# Side-chain preferences of a minibinder against a Maf-like protein

A cysteine, set in a β-strand between a glycine and an aspartate, marks the site considered here on the target, a Maf-like protein. Its designed partner is a 93-residue minibinder.

Target sequence: MLGCDSVLAFDGQILGKPHSPAEAVRRWQAMRGRSGVLHTGHHLTDLVSGKQAEDVGATVVHFADLTDDEILAYVASGEPLHVAGAFTIDGKGGAFVERIEGDAGNVIGLSLPLLRRLLMTFGLTVPQLWRAQA

Starting binder sequence: MSKKKDSEEEIIEEALKAIKKVAEKPKKILKELAKNYPLVRNAKLVIFSERDDPEAFLAAFAPDIKEFNVVIFAIGGGSPEEQVRLIERYLAQ

Predicted starting complex, target first:
């Protein structure tokens, strides 16, 4: 069993999903032109043995300096309401992230390099999970 | 003495605390699904992701992951009971 969840560390605060469109607007007004650190927790449990492994991925995210109109349009799309930190890079919000420092999957919600490391603690490798080709 | 240093440690510790809770909801979901679904009960690895389509995301990482004793589910917000109903609907396809 692998569980994943993300929080944004910004301006000395830990931010999850925004509670309302108004909160999402306020967050973007504070975040635009600045940066935060997205932390995605990974918890892996072997259901047969009960063996567990966990780790946290961290990725620095640099937000574009959005105009007020861009913020309102993005929040109106609904996308920010469903993701930690009120943004994602694999949807509409990708245009509003200038760059990242670290693993992109960690921002999306699942770090593939970190999953690889956790799988290795159970004696599994990524290629071993690939489907056999005909 | 750097207050930023102490503040960073507190942020990391709070993130780690939230992360330790990351398994609580999936554990409840898995316990319910295992009652009625041998696919889940017999799986070597079950992956729960907050992404809407985690299978599509993982296709580049582990193509054909379903052919192994690994099962992947999307979970969203809401209660464990709501997520169980969504997963059961998905499994009925």

Every structure and outcome described is a computed prediction, not a laboratory measurement. Each round makes one or two swaps in the template, the best design so far, and swaps are carried forward only when they bring a predicted gain. Target residues are labelled as such, and all others belong to the binder.

## The first strand and the loop after helix 3

Round 1 swaps L to N at position 45, in the binder's first strand, and predicted binding is reduced. Neither the starting design nor this variant can be placed reliably on the target, so contacts cannot explain the result. Asparagine is more polar than leucine and generally less suited to a strand, which may contribute.

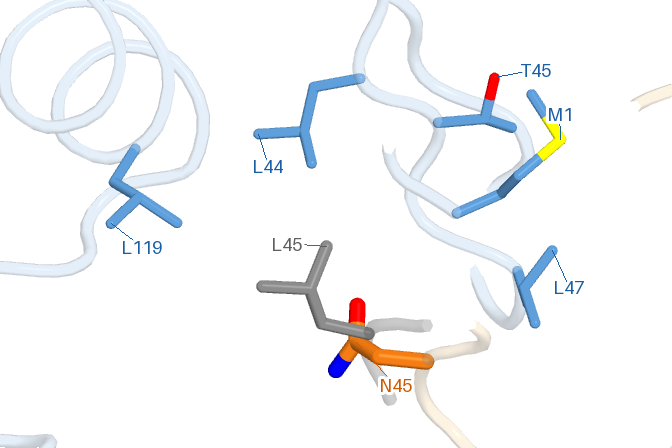
L to N at position 45, with the old side chain in gray, the new one in orange, and target M1, L44, L47 and L119 in blue. Throughout, dashed lines are the polar contacts of just the one model drawn; the text follows the consensus of the predictions, so the two can differ.

Round 2 combines L to S at position 45 with F to L at position 48, for a predicted loss. The binding geometry remains uncertain. Both swaps remove nonpolar surface from the same strand, and either could be responsible.

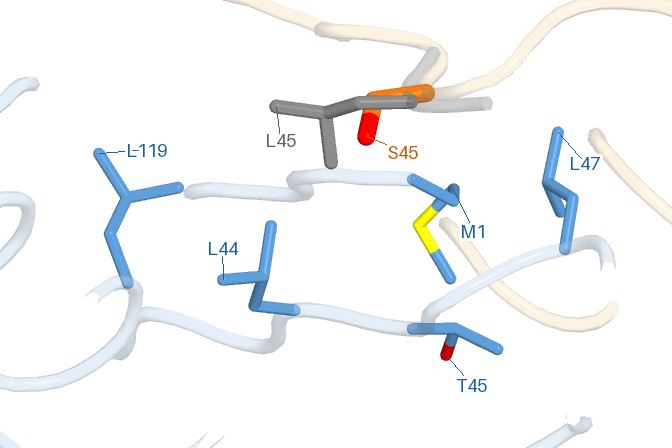
L to S at position 45, shown with target M1, L44, L47 and L119.

In round 3, I to Q at position 47 and F to N at position 68 are together predicted to be deleterious. Polar amides replace hydrophobic groups in the strand and in the loop after helix 3, but there is again no dependable placement from which to read a cause.

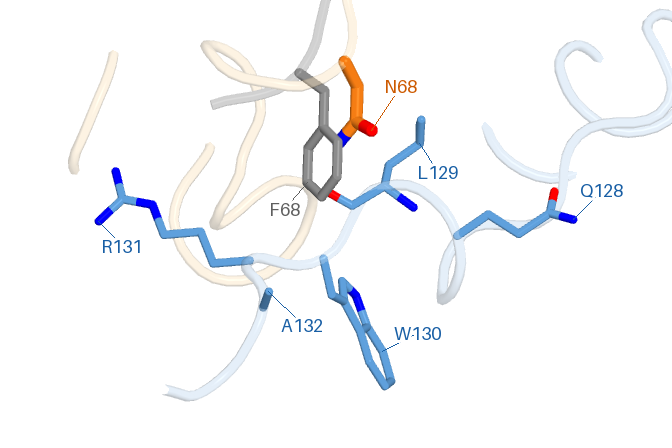
F to N at position 68, with target Q128, L129, W130 and R131.

## The N-terminal loop, helix 1 and the loop after the strand

Round 4 swaps D to F at position 6, and predicted binding is greatly improved. The binder now adopts a well-defined position, in which F6, in the N-terminal loop, forms a main-chain hydrogen bond with target G12 and rests against target I14. A short, charged aspartate is plausibly a poor neighbor for that isoleucine, and it might also be repelled by target D11. This variant becomes the template.

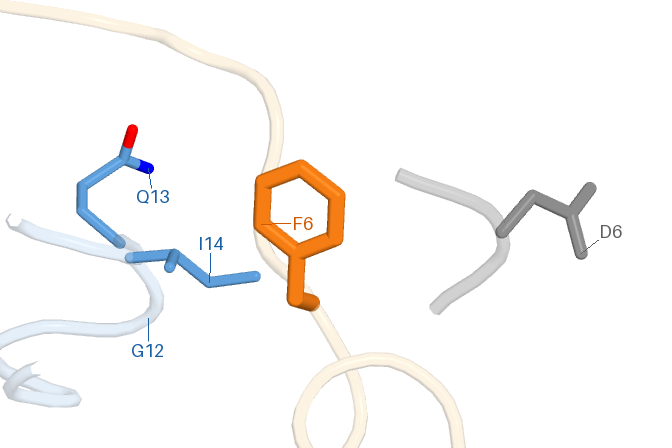
D to F at position 6, with the old binder laid onto the new pose beside target G12, Q13 and I14.

In round 5, K to R at position 20 leaves predicted binding essentially unchanged. Both side chains reach from helix 1 to form a salt bridge with target E54. Arginine also lies against that glutamate, but the extra contact appears to add little.

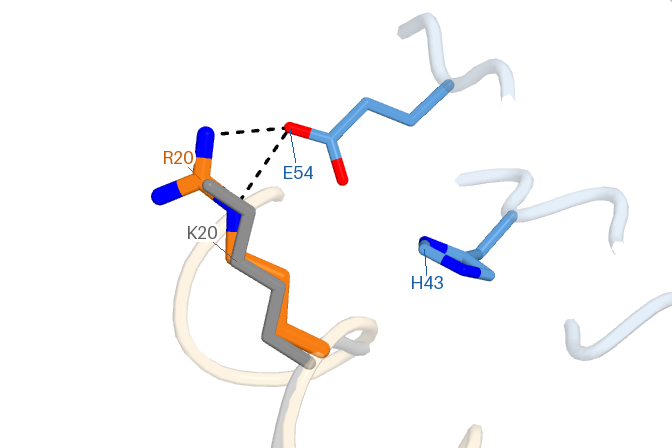
K to R at position 20, near target H43 and E54.

Round 6 pairs A to H at position 18 with D to T at position 52 and is predicted to be neutral. In helix 1, histidine meets target D5, which alanine only grazes. In the loop after the strand, threonine keeps the hydrogen bond to target H82 but, being uncharged, loses the salt bridge to target K17. Elsewhere, R51 gains a hydrogen bond to target T88 and L30 leaves target M1, so the changes may cancel.

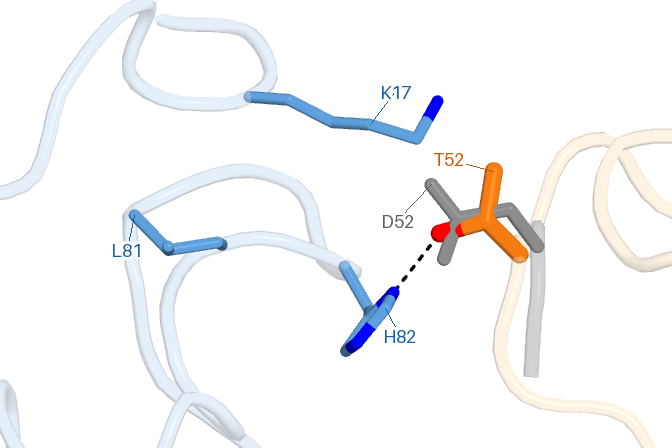
D to T at position 52, with target K17, L81 and H82.

## The hydrophobic contacts and the target's tail

Round 7 swaps L to F at position 45 and E to D at position 67, a pair predicted to destabilize the complex severely. L45 nestles among target M1, L115 and L129, whereas F45 meets target L44, D46, L119 and L124 as the binder shifts. In helix 3, position 67 trades a main-chain hydrogen bond with target R131 for a salt bridge. The backbone pairing of F48 with target C4 also disappears, as do hydrogen bonds to target Q13 and Q128. The ring may be too bulky for the leucine's site, although the two swaps cannot be separated.

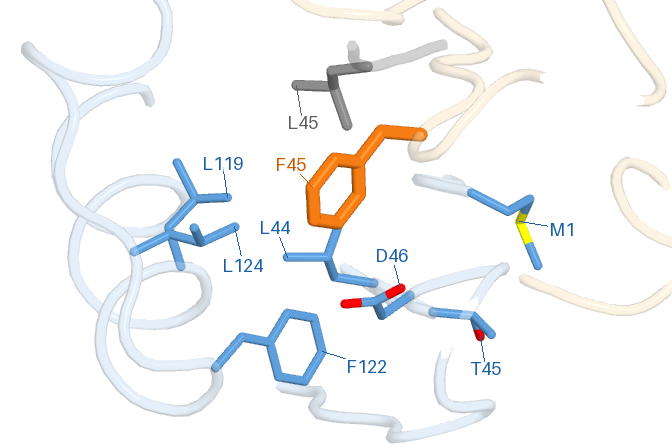
L to F at position 45, among target M1, L44, D46, L119 and L124.

Round 8 makes two swaps, L to K at position 16 and D to L at position 64, with no appreciable change in predicted binding. L16 lies across target E54, D55 and V56, while lysine retains only the valine contact. In helix 3, L64 settles against target L112, which aspartate scarcely reaches. Better packing in one helix may offset poorer packing in the other.

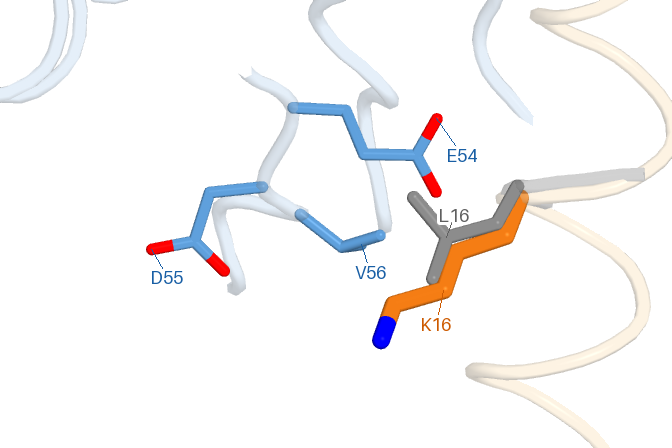
L to K at position 16, alongside target E54, D55 and V56.

In round 9, K to L at position 66 and F to W at position 68 are predicted to be harmless. Tryptophan keeps the phenylalanine's contacts with target V126, L129 and W130 and extends to target L112 and L115, while L66 gains a backbone hydrogen bond to target R131. However, L45 parts from target M1 and D53 from target H82. The patch seems to accept a larger ring without rewarding it.

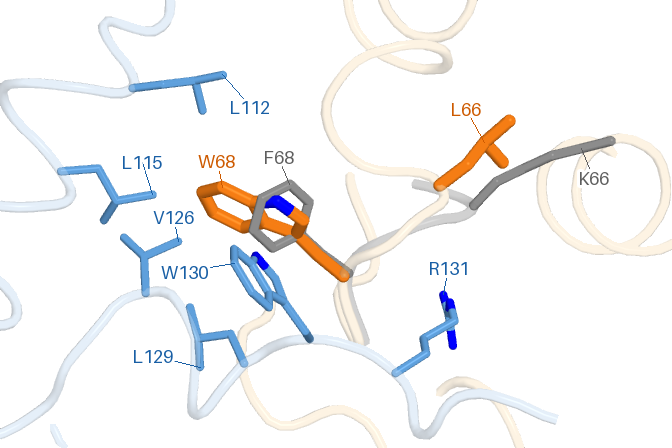
F to W at position 68 and K to L at position 66, with target L112, L115, V126, L129, W130 and R131.

Round 10 swaps L to V at position 91, in helix 4, and predicted binding is about the same. Either residue leans on target R131, suggesting that this contact does not need leucine's full length.

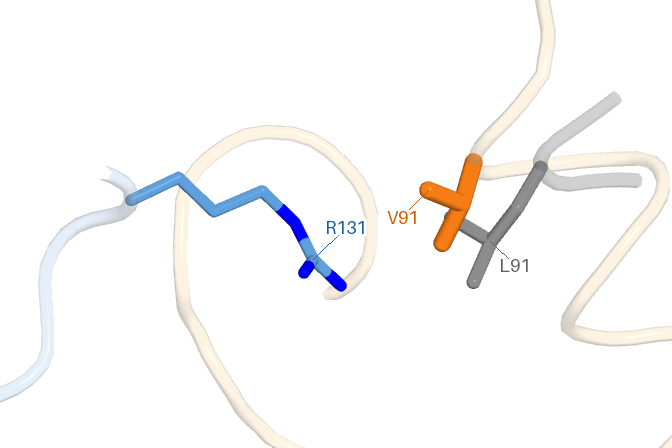
L to V at position 91, beside target R131.

## The faces of helices 1 and 3

Round 11, I to M at position 12, is predicted to be harmful. Isoleucine in helix 1 sits against target V56, whereas methionine finds no lasting partner. L45 also loses target M1, and E50 comes close to the similarly charged target D5. A compact, branched side chain probably holds the valine contact better than a flexible one.

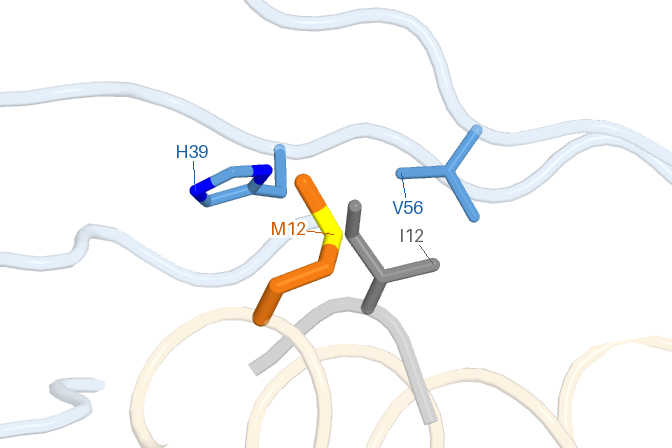
I to M at position 12, with target H39 and V56.

Round 12 joins P to G at position 26 with D to L at position 64 and is predicted to stabilize the complex. Position 26 only brushes target M1 before and after, though removing a proline could relax helix 1, where E8 gains a hydrogen bond to target H39. L64 again gives target L112 a nonpolar partner. Because that leucine also appears in the neutral round 8, its companion swap seems to matter, but neither change is tested alone. Both enter the template.

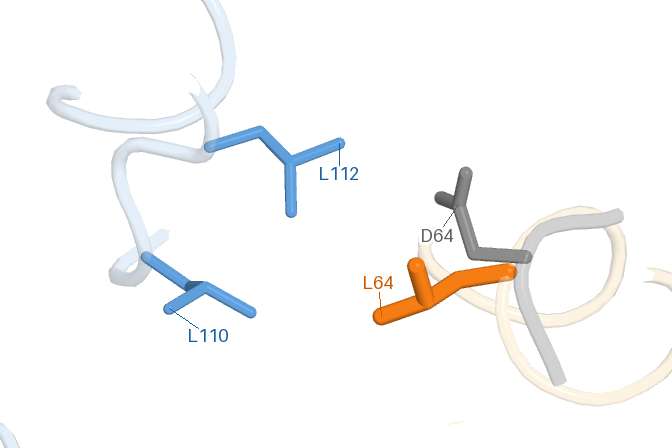
D to L at position 64, near target L110 and L112.

In round 13, A to R at position 18 and I to S at position 19 bring a predicted gain. Arginine stretches along target D5 and V7, placing positive charge near an acidic residue. Serine keeps the isoleucine's contacts with target C4, G41 and H42 but gives up target D5 and H43. Helix 1 may sit differently as a result: K20 now meets target H43 and V22 meets target C4, while the K5 salt bridge to target D11 is among the contacts lost. The credit belongs to the pair, and both swaps are carried forward.

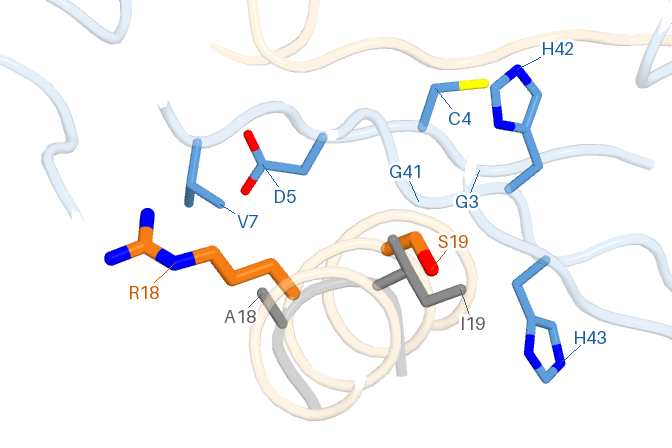
I to S at position 19 and A to R at position 18, with target C4, D5, V7, G41, H42 and H43.

## Around the target's cysteine

Round 14 swaps F to Y at position 48 and D to V at position 52, and predicted binding is reduced. Tyrosine preserves the contact with target M1 and the backbone pairing with target L2 and C4. Valine still touches target H82 but forfeits both the hydrogen bond to it and the salt bridge to target K17, and S49 loses its bond to target G109. Since threonine keeps the histidine bond in round 6, lost polarity at position 52 is a plausible cause, though tyrosine may contribute.

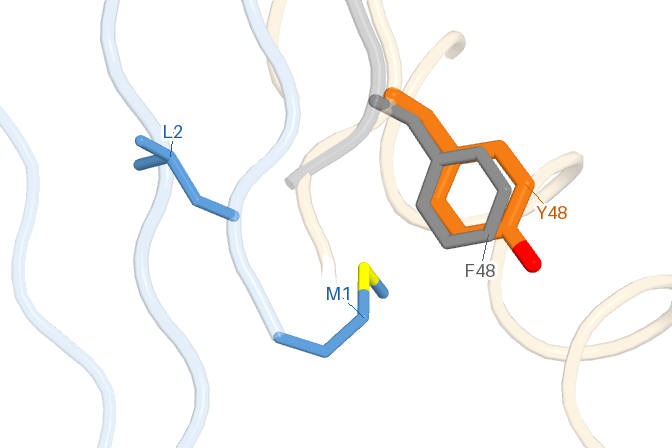
F to Y at position 48, beside target M1 and L2.

In round 15, S to T at position 19 and K to R at position 20 are predicted to be neutral. Threonine adds target H43 to the serine's contacts, while position 20 exchanges that histidine for a salt bridge with target E54. R18 gains a salt bridge to target D5 and V22 leaves target C4, apparently an even trade.

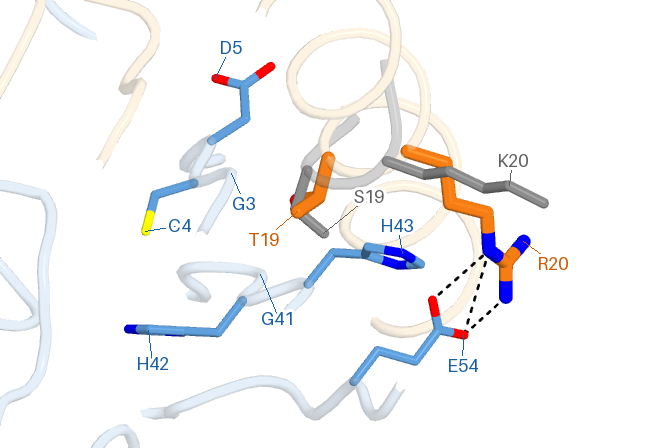
S to T at position 19 and K to R at position 20, with target C4, G41, H42, H43 and E54.

Round 16 combines S to A at position 49 with E to R at position 50, giving neither a predicted gain nor a loss. Alanine lacks the hydroxyl that bonds to the backbone of target G109. Arginine removes the like-charge encounter with target D5 but sacrifices the salt bridge to target K17. The main-chain bond from position 50 to target C4 survives, which may explain why the strand tolerates a charge reversal.

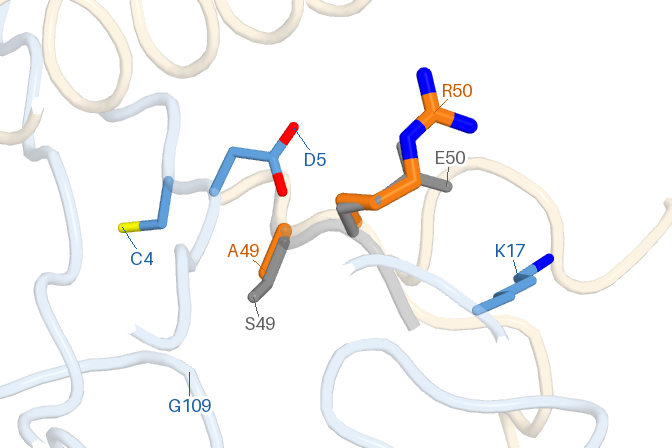
E to R at position 50 and S to A at position 49, with target C4, D5, K17 and G109.

## The N-terminal loop and helix 1

Round 17 swaps F to K at position 6 and K to R at position 20, leaving predicted binding unchanged. K6 retains the main-chain bond to target G12 and still lies against target I14, presumably through its methylene groups. R20 and R18 form salt bridges with target E54 and D5, respectively, while S19 loses touch with target C4.

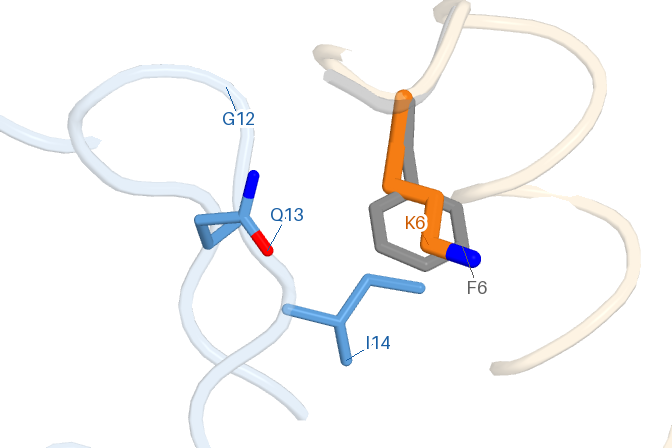
F to K at position 6, with target G12, Q13 and I14.

In round 18, F to I at position 6 is predicted to be harmless. Isoleucine makes the same contacts with target G12 and I14, although F61 separates from target G105. The large predicted gain in round 4 therefore probably reflects replacing aspartate with a side chain that offers nonpolar surface, with no need for an aromatic ring.

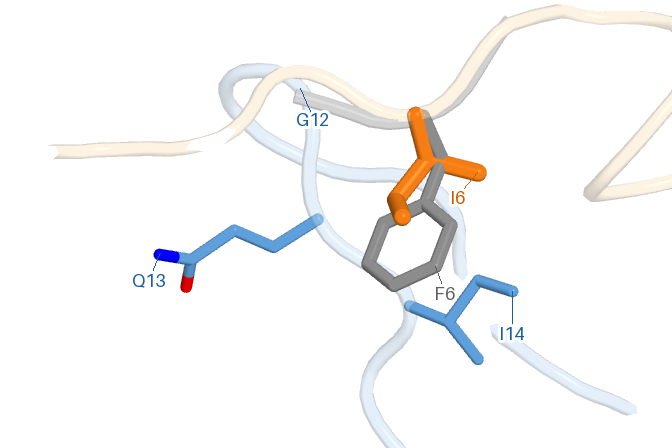
F to I at position 6, beside target G12, Q13 and I14.

## The interface as a whole

The best design is the template from round 13. It differs from the start by D to F at position 6, A to R at 18, I to S at 19, P to G at 26 and D to L at 64. Its predicted binding is greatly improved, and its interface is modelled with confidence.

Final binder sequence: MSKKKFSEEEIIEEALKRSKKVAEKGKKILKELAKNYPLVRNAKLVIFSERDDPEAFLAAFAPLIKEFNVVIFAIGGGSPEEQVRLIERYLAQ

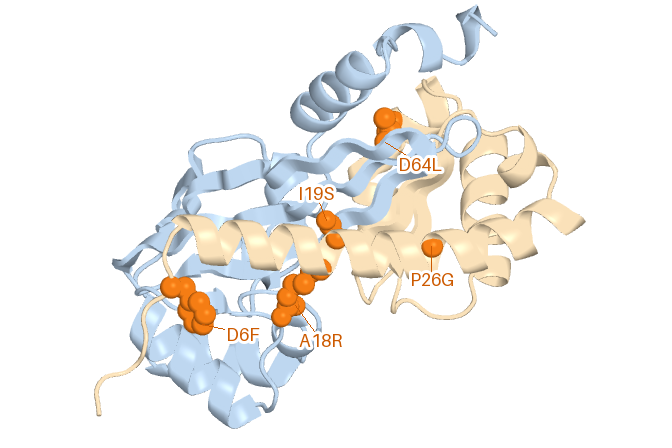
The whole final complex, with the target in pale blue, the binder in pale orange and the side chains that differ from the start as orange spheres.

The predictions favor a binder whose strand pairs with target L2 and C4 through the backbone of positions 46, 48 and 50. Around it they favor hydrophobic packing: leucine at 45, I47 and F61 against target L110, and phenylalanine or tryptophan at 68 against target V126, L129 and W130. Position 52 appears best served by a polar group that can hydrogen bond to target H82.

Toward the N-terminus, phenylalanine, isoleucine or lysine at 6 suits target I14, and isoleucine at 12 suits target V56. Arginine at 18 with a small hydroxyl residue at 19 is favored as a pair, as is glycine at 26 with leucine at 64. Arginine in place of lysine at 20 offers no predicted advantage.

The predictions argue against aspartate at 6, methionine at 12 and asparagine at 45. With less certainty, because these swaps come in pairs, they also disfavor serine or phenylalanine at 45, polar amides at 47 and 68, and valine at 52.